On this target, a tail fiber assembly protein from Xanthomonas, the binder covers a surface built from loops, where nonpolar side chains lie among exposed backbone groups and a few charged residues.

Target sequence: MADYRGVMLYSIDSAVPIANTLALGDALPQGCTTSQPMAFLPSDYRRNVWDATRRSWRADPDYSAALVWEKATGAIAPRLAAGVALPGQLTTVAPPVSIDGTVVWDEDAQAWSVQPKVPEVAAV

Starting binder sequence: QSLIERLFAYLDAVREVFGPDPKLDRIRREFEEAVRRAGKDEEARKRAYAKFAKETQALVAELERERAQ

This is the structural model for those sequences.
């Protein structure tokens, strides 16, 4: 006999808690789960997505609330949709602003540097 | 895409991601005025770009902290 009284219920669509009005013997309604979603900070760039086959939460990428930058140029890139992994050519690390030099991404350091402009116009 | 165009695209992205904020309008307006006033004065131009960078980075950091709660 099912007994879901007093347990936390979550929407599988939104991962948000929902009201529990279940009585003894009631089956779990469609569209909800008793599985607690993972806790993410905005800086984790992740969201909960329900995996119906496994009946569990999956962590998907979520850069939709992030500023992202092209490694090759230092230019801001278009906003990524939720669920889209961070492409290798993009970074969430903001470049410095420099009038005197060229911003260059250092893949090993995972950071920007500013290099002096060369006599030839390398920035063009 | 000039440097100025990239900086304004940056402000537009902040607005898109975090929503409107009066500081975005002020940063843009003050930068435009500072660059116009500087003309060919390279030190004044550097100060305008540095101020823009400092204020925009500070605003983004503030907005990120508020989101993290």
């Amino acid at each position: 006999m099912a007994d879901y009284r007093g347990v936390m219920l979550y929407s599988i669509d939104s991962a948000v808690p929902i009201a529990n009005t279940l009585a003894l013997g009631d089956a779990l309604p469609q569209g909800c789960t008793t599985s607690q979603p993972m806790a993410f900070l905005p800086s984790d760039y992740r969201r909960n997505v329900w995996d119906a086959t496994r009946r569990s939460w999956r962590a998907d990428p979520d850069y939709s609330a992030a500023l992202v930058w092209e490694k090759a140029t230092g230019a801001i890139a278009p906003r990524l949709a939720a669920g889209v992994a961070l492409p290798g050519q993009l970074t969430t690390v903001a470049p410095p602003v420099s009038i005197d030099g060229t911003v260059v991404w250092d893949e090993d350091a995972q950071a920007w540097s500013v290099q002096p402009k060369v006599p030839e116009v390398a920035a063009v | 895409q000039s440097l100025i165009e990239r900086l304004f695209a940056y402000l537009d992205a902040v607005r898109e991601v975090f929503g409107p904020d009066p500081k975005l309008d002020r940063i843009r307006r003050e930068f435009e005025e500072a660059v116009r006033r500087a003309g060919k004065d390279e030190e004044a131009r550097k100060r305008a770009y540095a101020k823009f960078a400092k204020e925009t980075q500070a605003l983004v950091a503030e907005l990120e902290r508020e989101r993290a709660q």

All structures and outcomes here are computed, so every statement about binding is a prediction rather than a measurement.

The binder's helix 1 initially lies against the target's Ala65, Leu67, Trp69, Thr73, Ala75, Ile76, Arg79 and Val97, while helix 3 meets Ala65, Leu67, Val97, Ile99 and Asp100. Each step makes substitutions in the binder and is compared with the parent sequence, the best design so far.

The first step, Tyr10→Phe, is predicted to bind far more loosely than the parent sequence. This helix 1 ring loses its hydroxyl, stays on the target's Trp69 and also reaches Leu67, as does the binder's Val17. These contacts do not explain the drop.

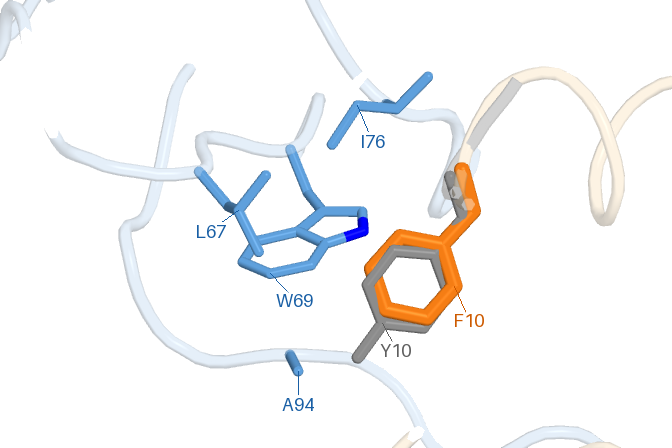
Tyr10→Phe near Leu67 and Trp69, with the old side chain gray, the new one orange and target residues blue. In every panel, a dashed line is a polar contact in that particular model; the text goes by what most predictions agree on, which may be fewer bonds.

Ala13→Met/Phe18→Val/Val60→Trp is expected to make a far inferior binder. In the parent, Ala13 on helix 1 touches the target's Ile76, while Phe18 grazes Leu67 and Val60 on helix 3 rests against it. The variant cannot be placed reliably. Crowding by methionine or tryptophan is plausible, but neither is isolated.

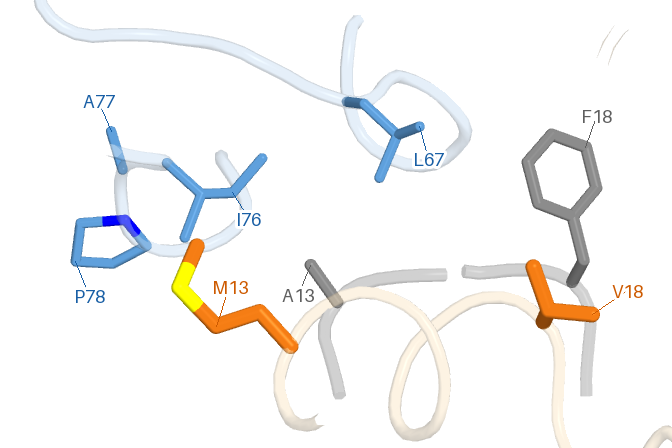
Ala13→Met/Phe18→Val overlaid on the earlier pose, near Leu67 and Ile76.

Tyr10→Phe/Ala50→Leu/Ala53→Gly is predicted to improve binding. Phe10 stays on the target's Trp69. On helix 3, Leu50 reaches Val97 where alanine made no lasting contact, and Gly53 largely withdraws from it. The binder's Gln57 now touches Val97 and hydrogen-bonds to the backbone of Pro95; Val17 gains Leu67, and Leu7 loses Val97. Since Phe10 alone fared badly, the helix 3 pair probably matters, perhaps by making room for Val97 while flanking it with leucine. All three substitutions enter the parent sequence.

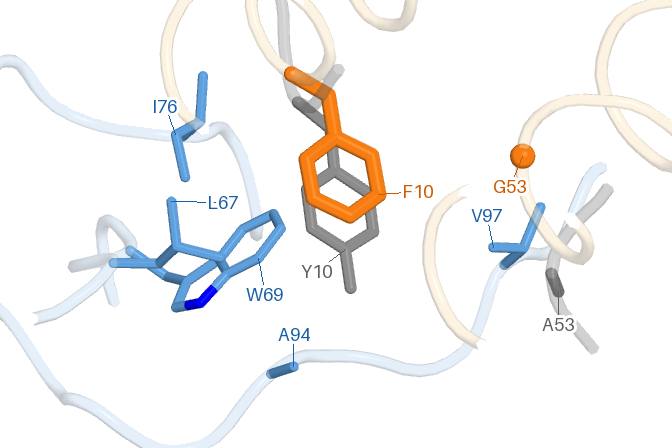
Tyr10→Phe/Ala53→Gly with the target's Leu67, Trp69 and Val97.

With Ala9→Gly/Glu16→Gln/Ala68→Ser, predicted binding moves sharply downward, and no dependable pose emerges. The parent's Ala9 and Ala68 only brush the target, but Glu16 on helix 1 lies against Arg79 and hydrogen-bonds to it through backbone. Losing a negative charge beside arginine could hurt, as could a helix-loosening glycine.

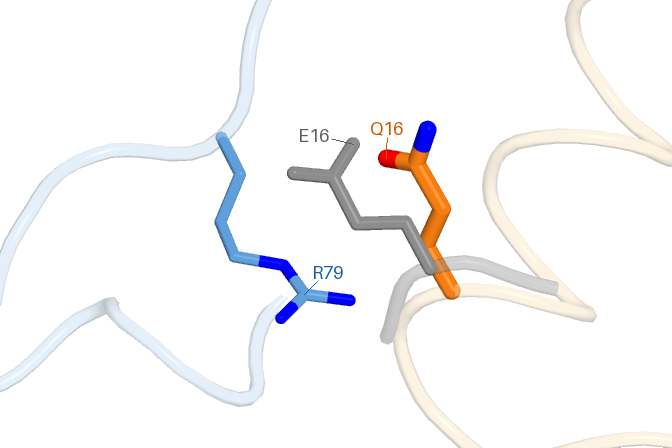
Glu16→Gln beside the target's Arg79.

Against the parent sequence, Leu50→Phe loses by a wide margin in modeled binding. The ring fails to keep leucine's hold on the target's Val97, and the binder shifts, giving up contacts with Ala66, Leu67 and Ile99. A rigid aromatic group seems to fit this helix 3 site less well than a branched aliphatic one.

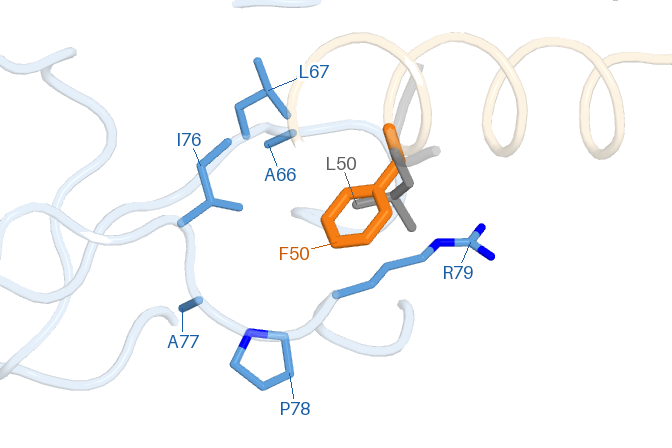
Leu50→Phe with the old binder overlaid on the new pose, showing the target's Leu67, Ile76 and Arg79.

Val17→Ile is predicted to bind more tightly than the parent sequence. Slightly longer, this helix 1 side chain keeps the target's Ala65, Ala66 and Arg79 but leaves Leu67. The binder's Arg67 settles against Ala65, while Glu16 loses its backbone hydrogen bond and Phe18 its contact with Leu67. The extra carbon may fill the space beside the two alanines better. Ile17 is carried forward.

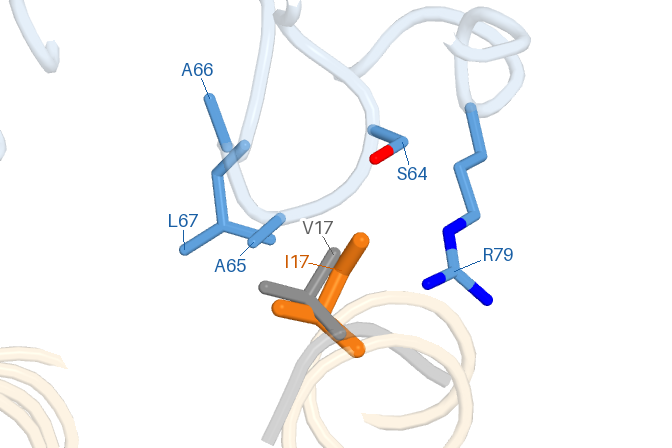
Val17→Ile among the target's Ala65, Ala66, Leu67 and Arg79.

In computed binding, Arg6→Gln leaves the binder on par with its parent. Arginine, early in helix 1, hydrogen-bonds to the backbone of the target's Thr73 and leans on Ala75; glutamine holds neither. These contacts apparently contribute little, and the parent keeps Arg6.

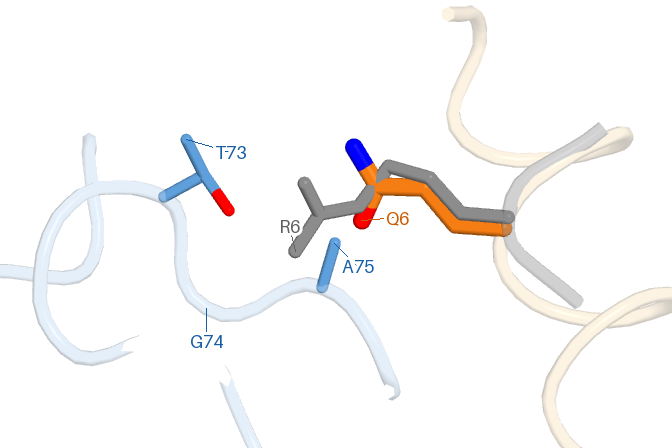
Arg6→Gln near the target's Thr73, Gly74 and Ala75.

Arg6→Gln/Ala13→Phe/Val14→Phe is expected to weaken binding greatly, and the model finds no convincing placement. As Gln6 was tolerated alone, suspicion falls on the two rings, which replace small helix 1 side chains facing the target's Ile76 and Leu67.

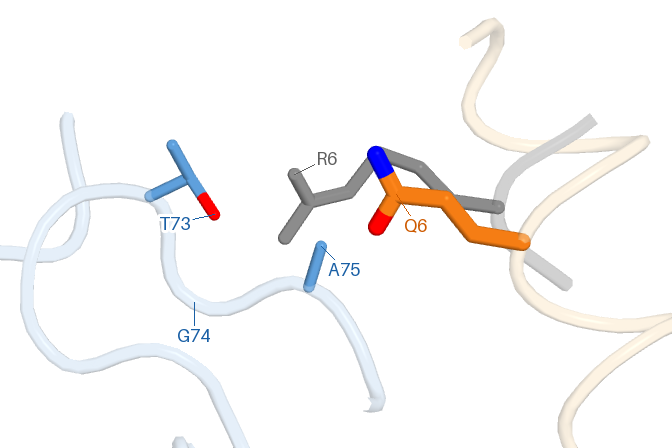
The Arg6→Gln substitution from this step, near Thr73 and Ala75.

For Arg6→Leu/Leu50→Phe/Val60→Leu, the predicted direction is steeply downward. The substitutions alter the residues facing the target's Thr73 and Ala75, Val97, and Leu67, respectively, and leave the pose uncertain. Phe50 was already costly alone and may be enough to account for this.

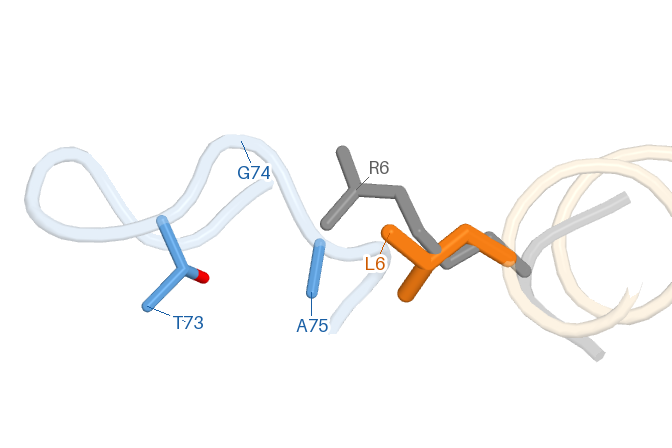
Arg6→Leu beside the target's Thr73 and Ala75.

Leu3→Pro/Lys46→Val/Lys54→Arg is predicted to lose heavily to the parent sequence. On helix 3, Val46 still touches the target's Ile99, but Arg54 drops lysine's contact with Val97. Pro3 gives up a marginal touch on Ile99 and may disturb the start of helix 1. Their separate effects are unknown.

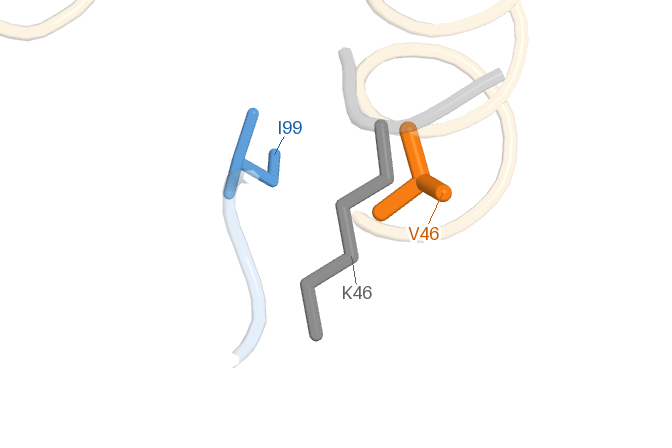
Lys46→Val beside Ile99, with the old binder overlaid on the new pose.

Leu3→Phe/Ile17→Tyr/Val60→Ile is expected to bind much more loosely. The binder adopts a different pose: Tyr17 abandons the target's Ala65, Ala66 and Arg79 for Leu67, Trp69, Ile76 and Ala94, Ile60 moves from Leu67 to Ile76, and Phe3 finds no steady partner. Tyrosine may be too large for isoleucine's site, though it is not tested alone.

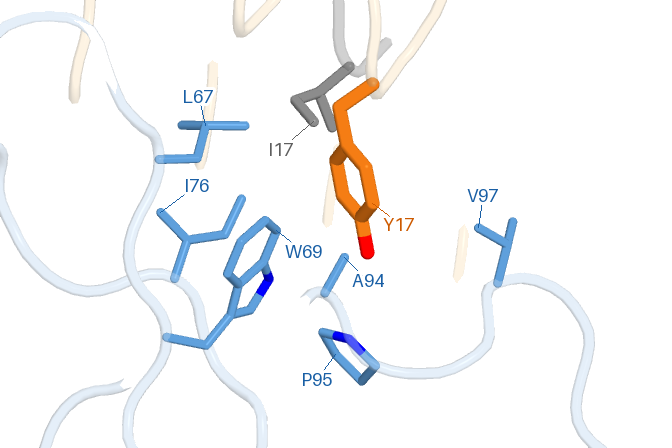
Ile17→Tyr near Leu67, Trp69, Ile76 and Ala94, with the old binder overlaid on the new pose.

As modeled, Ala13→Tyr makes the binder far inferior, with no trustworthy pose. This single substitution suggests that helix 1 passes too close to the target's Ile76 to accommodate much more than alanine, consistent with the earlier variants carrying methionine or phenylalanine here.

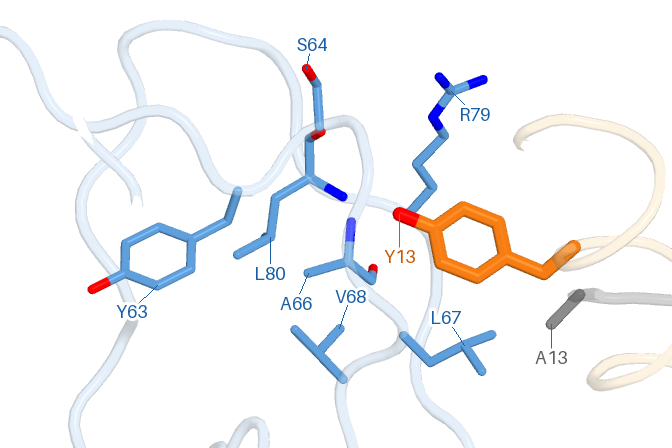
Ala13→Tyr overlaid on the earlier pose, near Ala66, Leu67 and Arg79.

Phe10→Tyr/Lys54→Leu/Arg67→Val is predicted to weaken binding substantially. Tyr10 stays on the target's Trp69, but on helix 3 Leu54 loses Val97 and Val67 loses Ala65, including the backbone hydrogen bond that a valine side chain cannot donate. The binder's Gln57 also releases Pro95 and Val97, while Ile17 gains Leu67. The loosened helix 3 is a plausible cause.

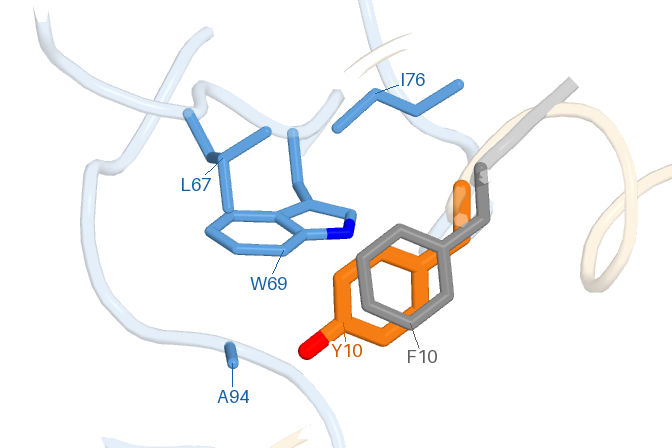
Phe10→Tyr with the target's Leu67, Trp69 and Ile76.

Gly53→Phe sends predicted binding far downward. The ring reaches the target's Val97, which glycine scarcely touched, but the binder's Tyr49 and Gln57 both lose it, although Leu50 gains Ile99. Bulk here seems to displace its helix 3 neighbors, so a new contact need not be a net gain.

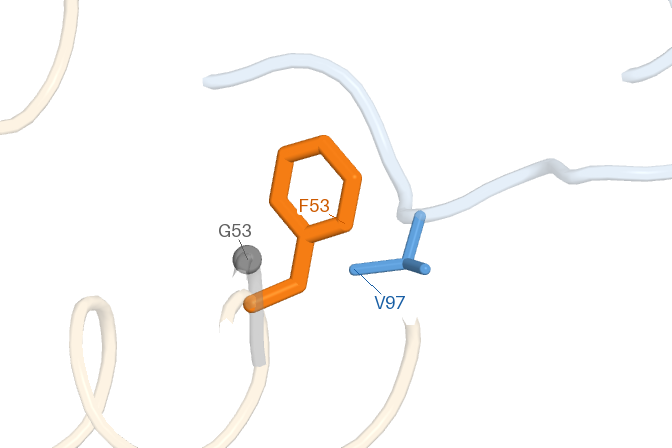
Gly53→Phe against the target's Val97.

Compared with the parent sequence, Val14→Phe is expected to lose badly. The ring remains on the target's Leu67, joined by the binder's Phe10, Ile17 and Phe18, but the pose shifts: Val60 leaves Leu67, Leu50 leaves Val97 and Glu16 leaves Arg79. Enlarging this helix 1 position seems to lever other contacts apart.

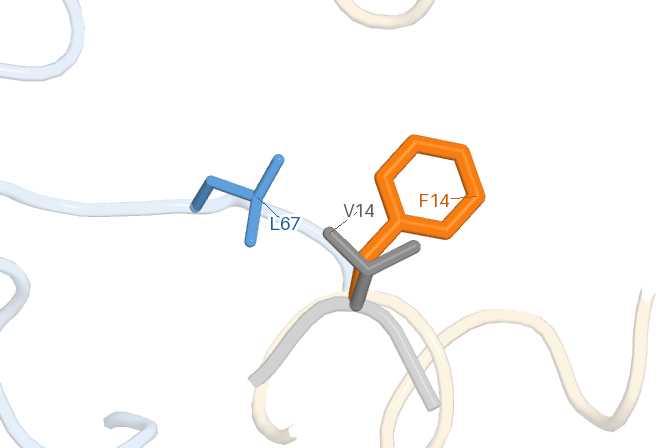
Val14→Phe against the target's Leu67.

Arg67→Lys is predicted to be looser than the parent sequence. Near the end of helix 3, lysine preserves the positive charge and the hydrogen bond to the backbone of the target's Ala65, but no longer nestles against that residue. Arginine's broad, flat tip may supply useful packing.

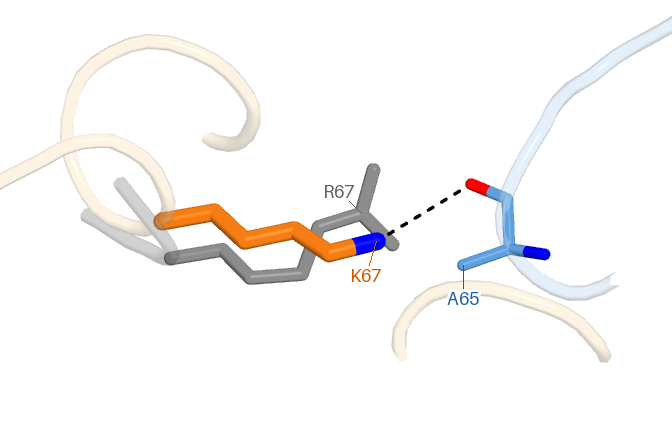
Arg67→Lys beside the target's Ala65.

Gln57→Met/Val60→Tyr/Arg67→Val is expected to yield a much poorer binder. On helix 3, Met57 trades the Pro95 hydrogen bond and Val97 contact for the target's Ala94, and Val67 lets go of Ala65. Tyr60 keeps Leu67 and adds a hydrogen bond to its backbone. Helix 1 gains some nonpolar contacts, but the binder's Val14, Glu16 and Tyr49 each lose one. The new interactions apparently do not repay the losses.

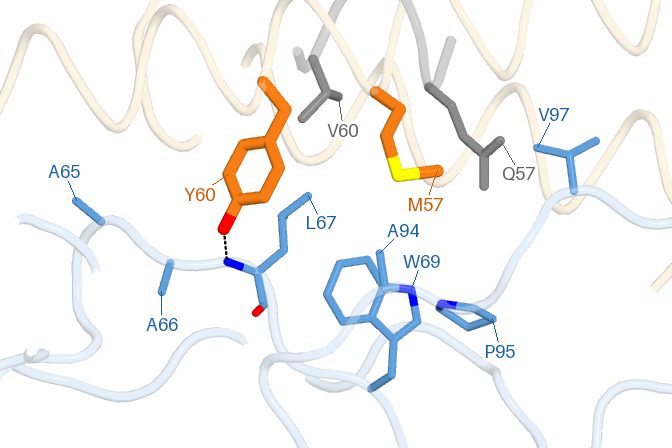
Gln57→Met/Val60→Tyr among the target's Leu67, Ala94, Pro95 and Val97.

The best design overall carries Tyr10→Phe/Val17→Ile/Ala50→Leu/Ala53→Gly. Its interface is modeled with confidence, and it is predicted to bind far better than the starting design.

Final binder sequence: QSLIERLFAFLDAVREIFGPDPKLDRIRREFEEAVRRAGKDEEARKRAYLKFGKETQALVAELERERAQ

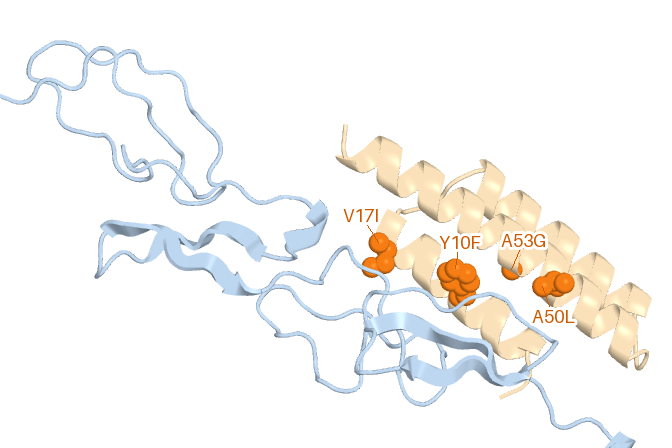
The final complex, with the target pale blue, the binder pale orange and side chains that differ from the start as orange spheres.

On helix 1, the predictions favor closely sized nonpolar side chains: alanine at 13 against the target's Ile76, valine at 14 against Leu67, and isoleucine at 17 beside Ala65, Ala66 and Arg79. An aromatic ring at 10 meets Trp69, though phenylalanine is favored only alongside Leu50 and Gly53. Glu16 stays beside Arg79, while the contacts of Arg6 appear dispensable.

On helix 3, they favor surrounding the target's Val97 with Tyr49, Leu50, Lys54 and Gln57 while position 53 stays tiny, with Lys46 and Tyr49 covering Ile99 and a compact Val60 on Leu67. Gln57 and Arg67 offer hydrogen bonds to the backbone of Pro95 and Ala65, with arginine preferred over lysine. Above all, the predictions argue against large rings at 13, 14, 50 and 53, each costly on its own, and more tentatively against bulk at 17 and 60 or nonpolar replacements at 57 and 67.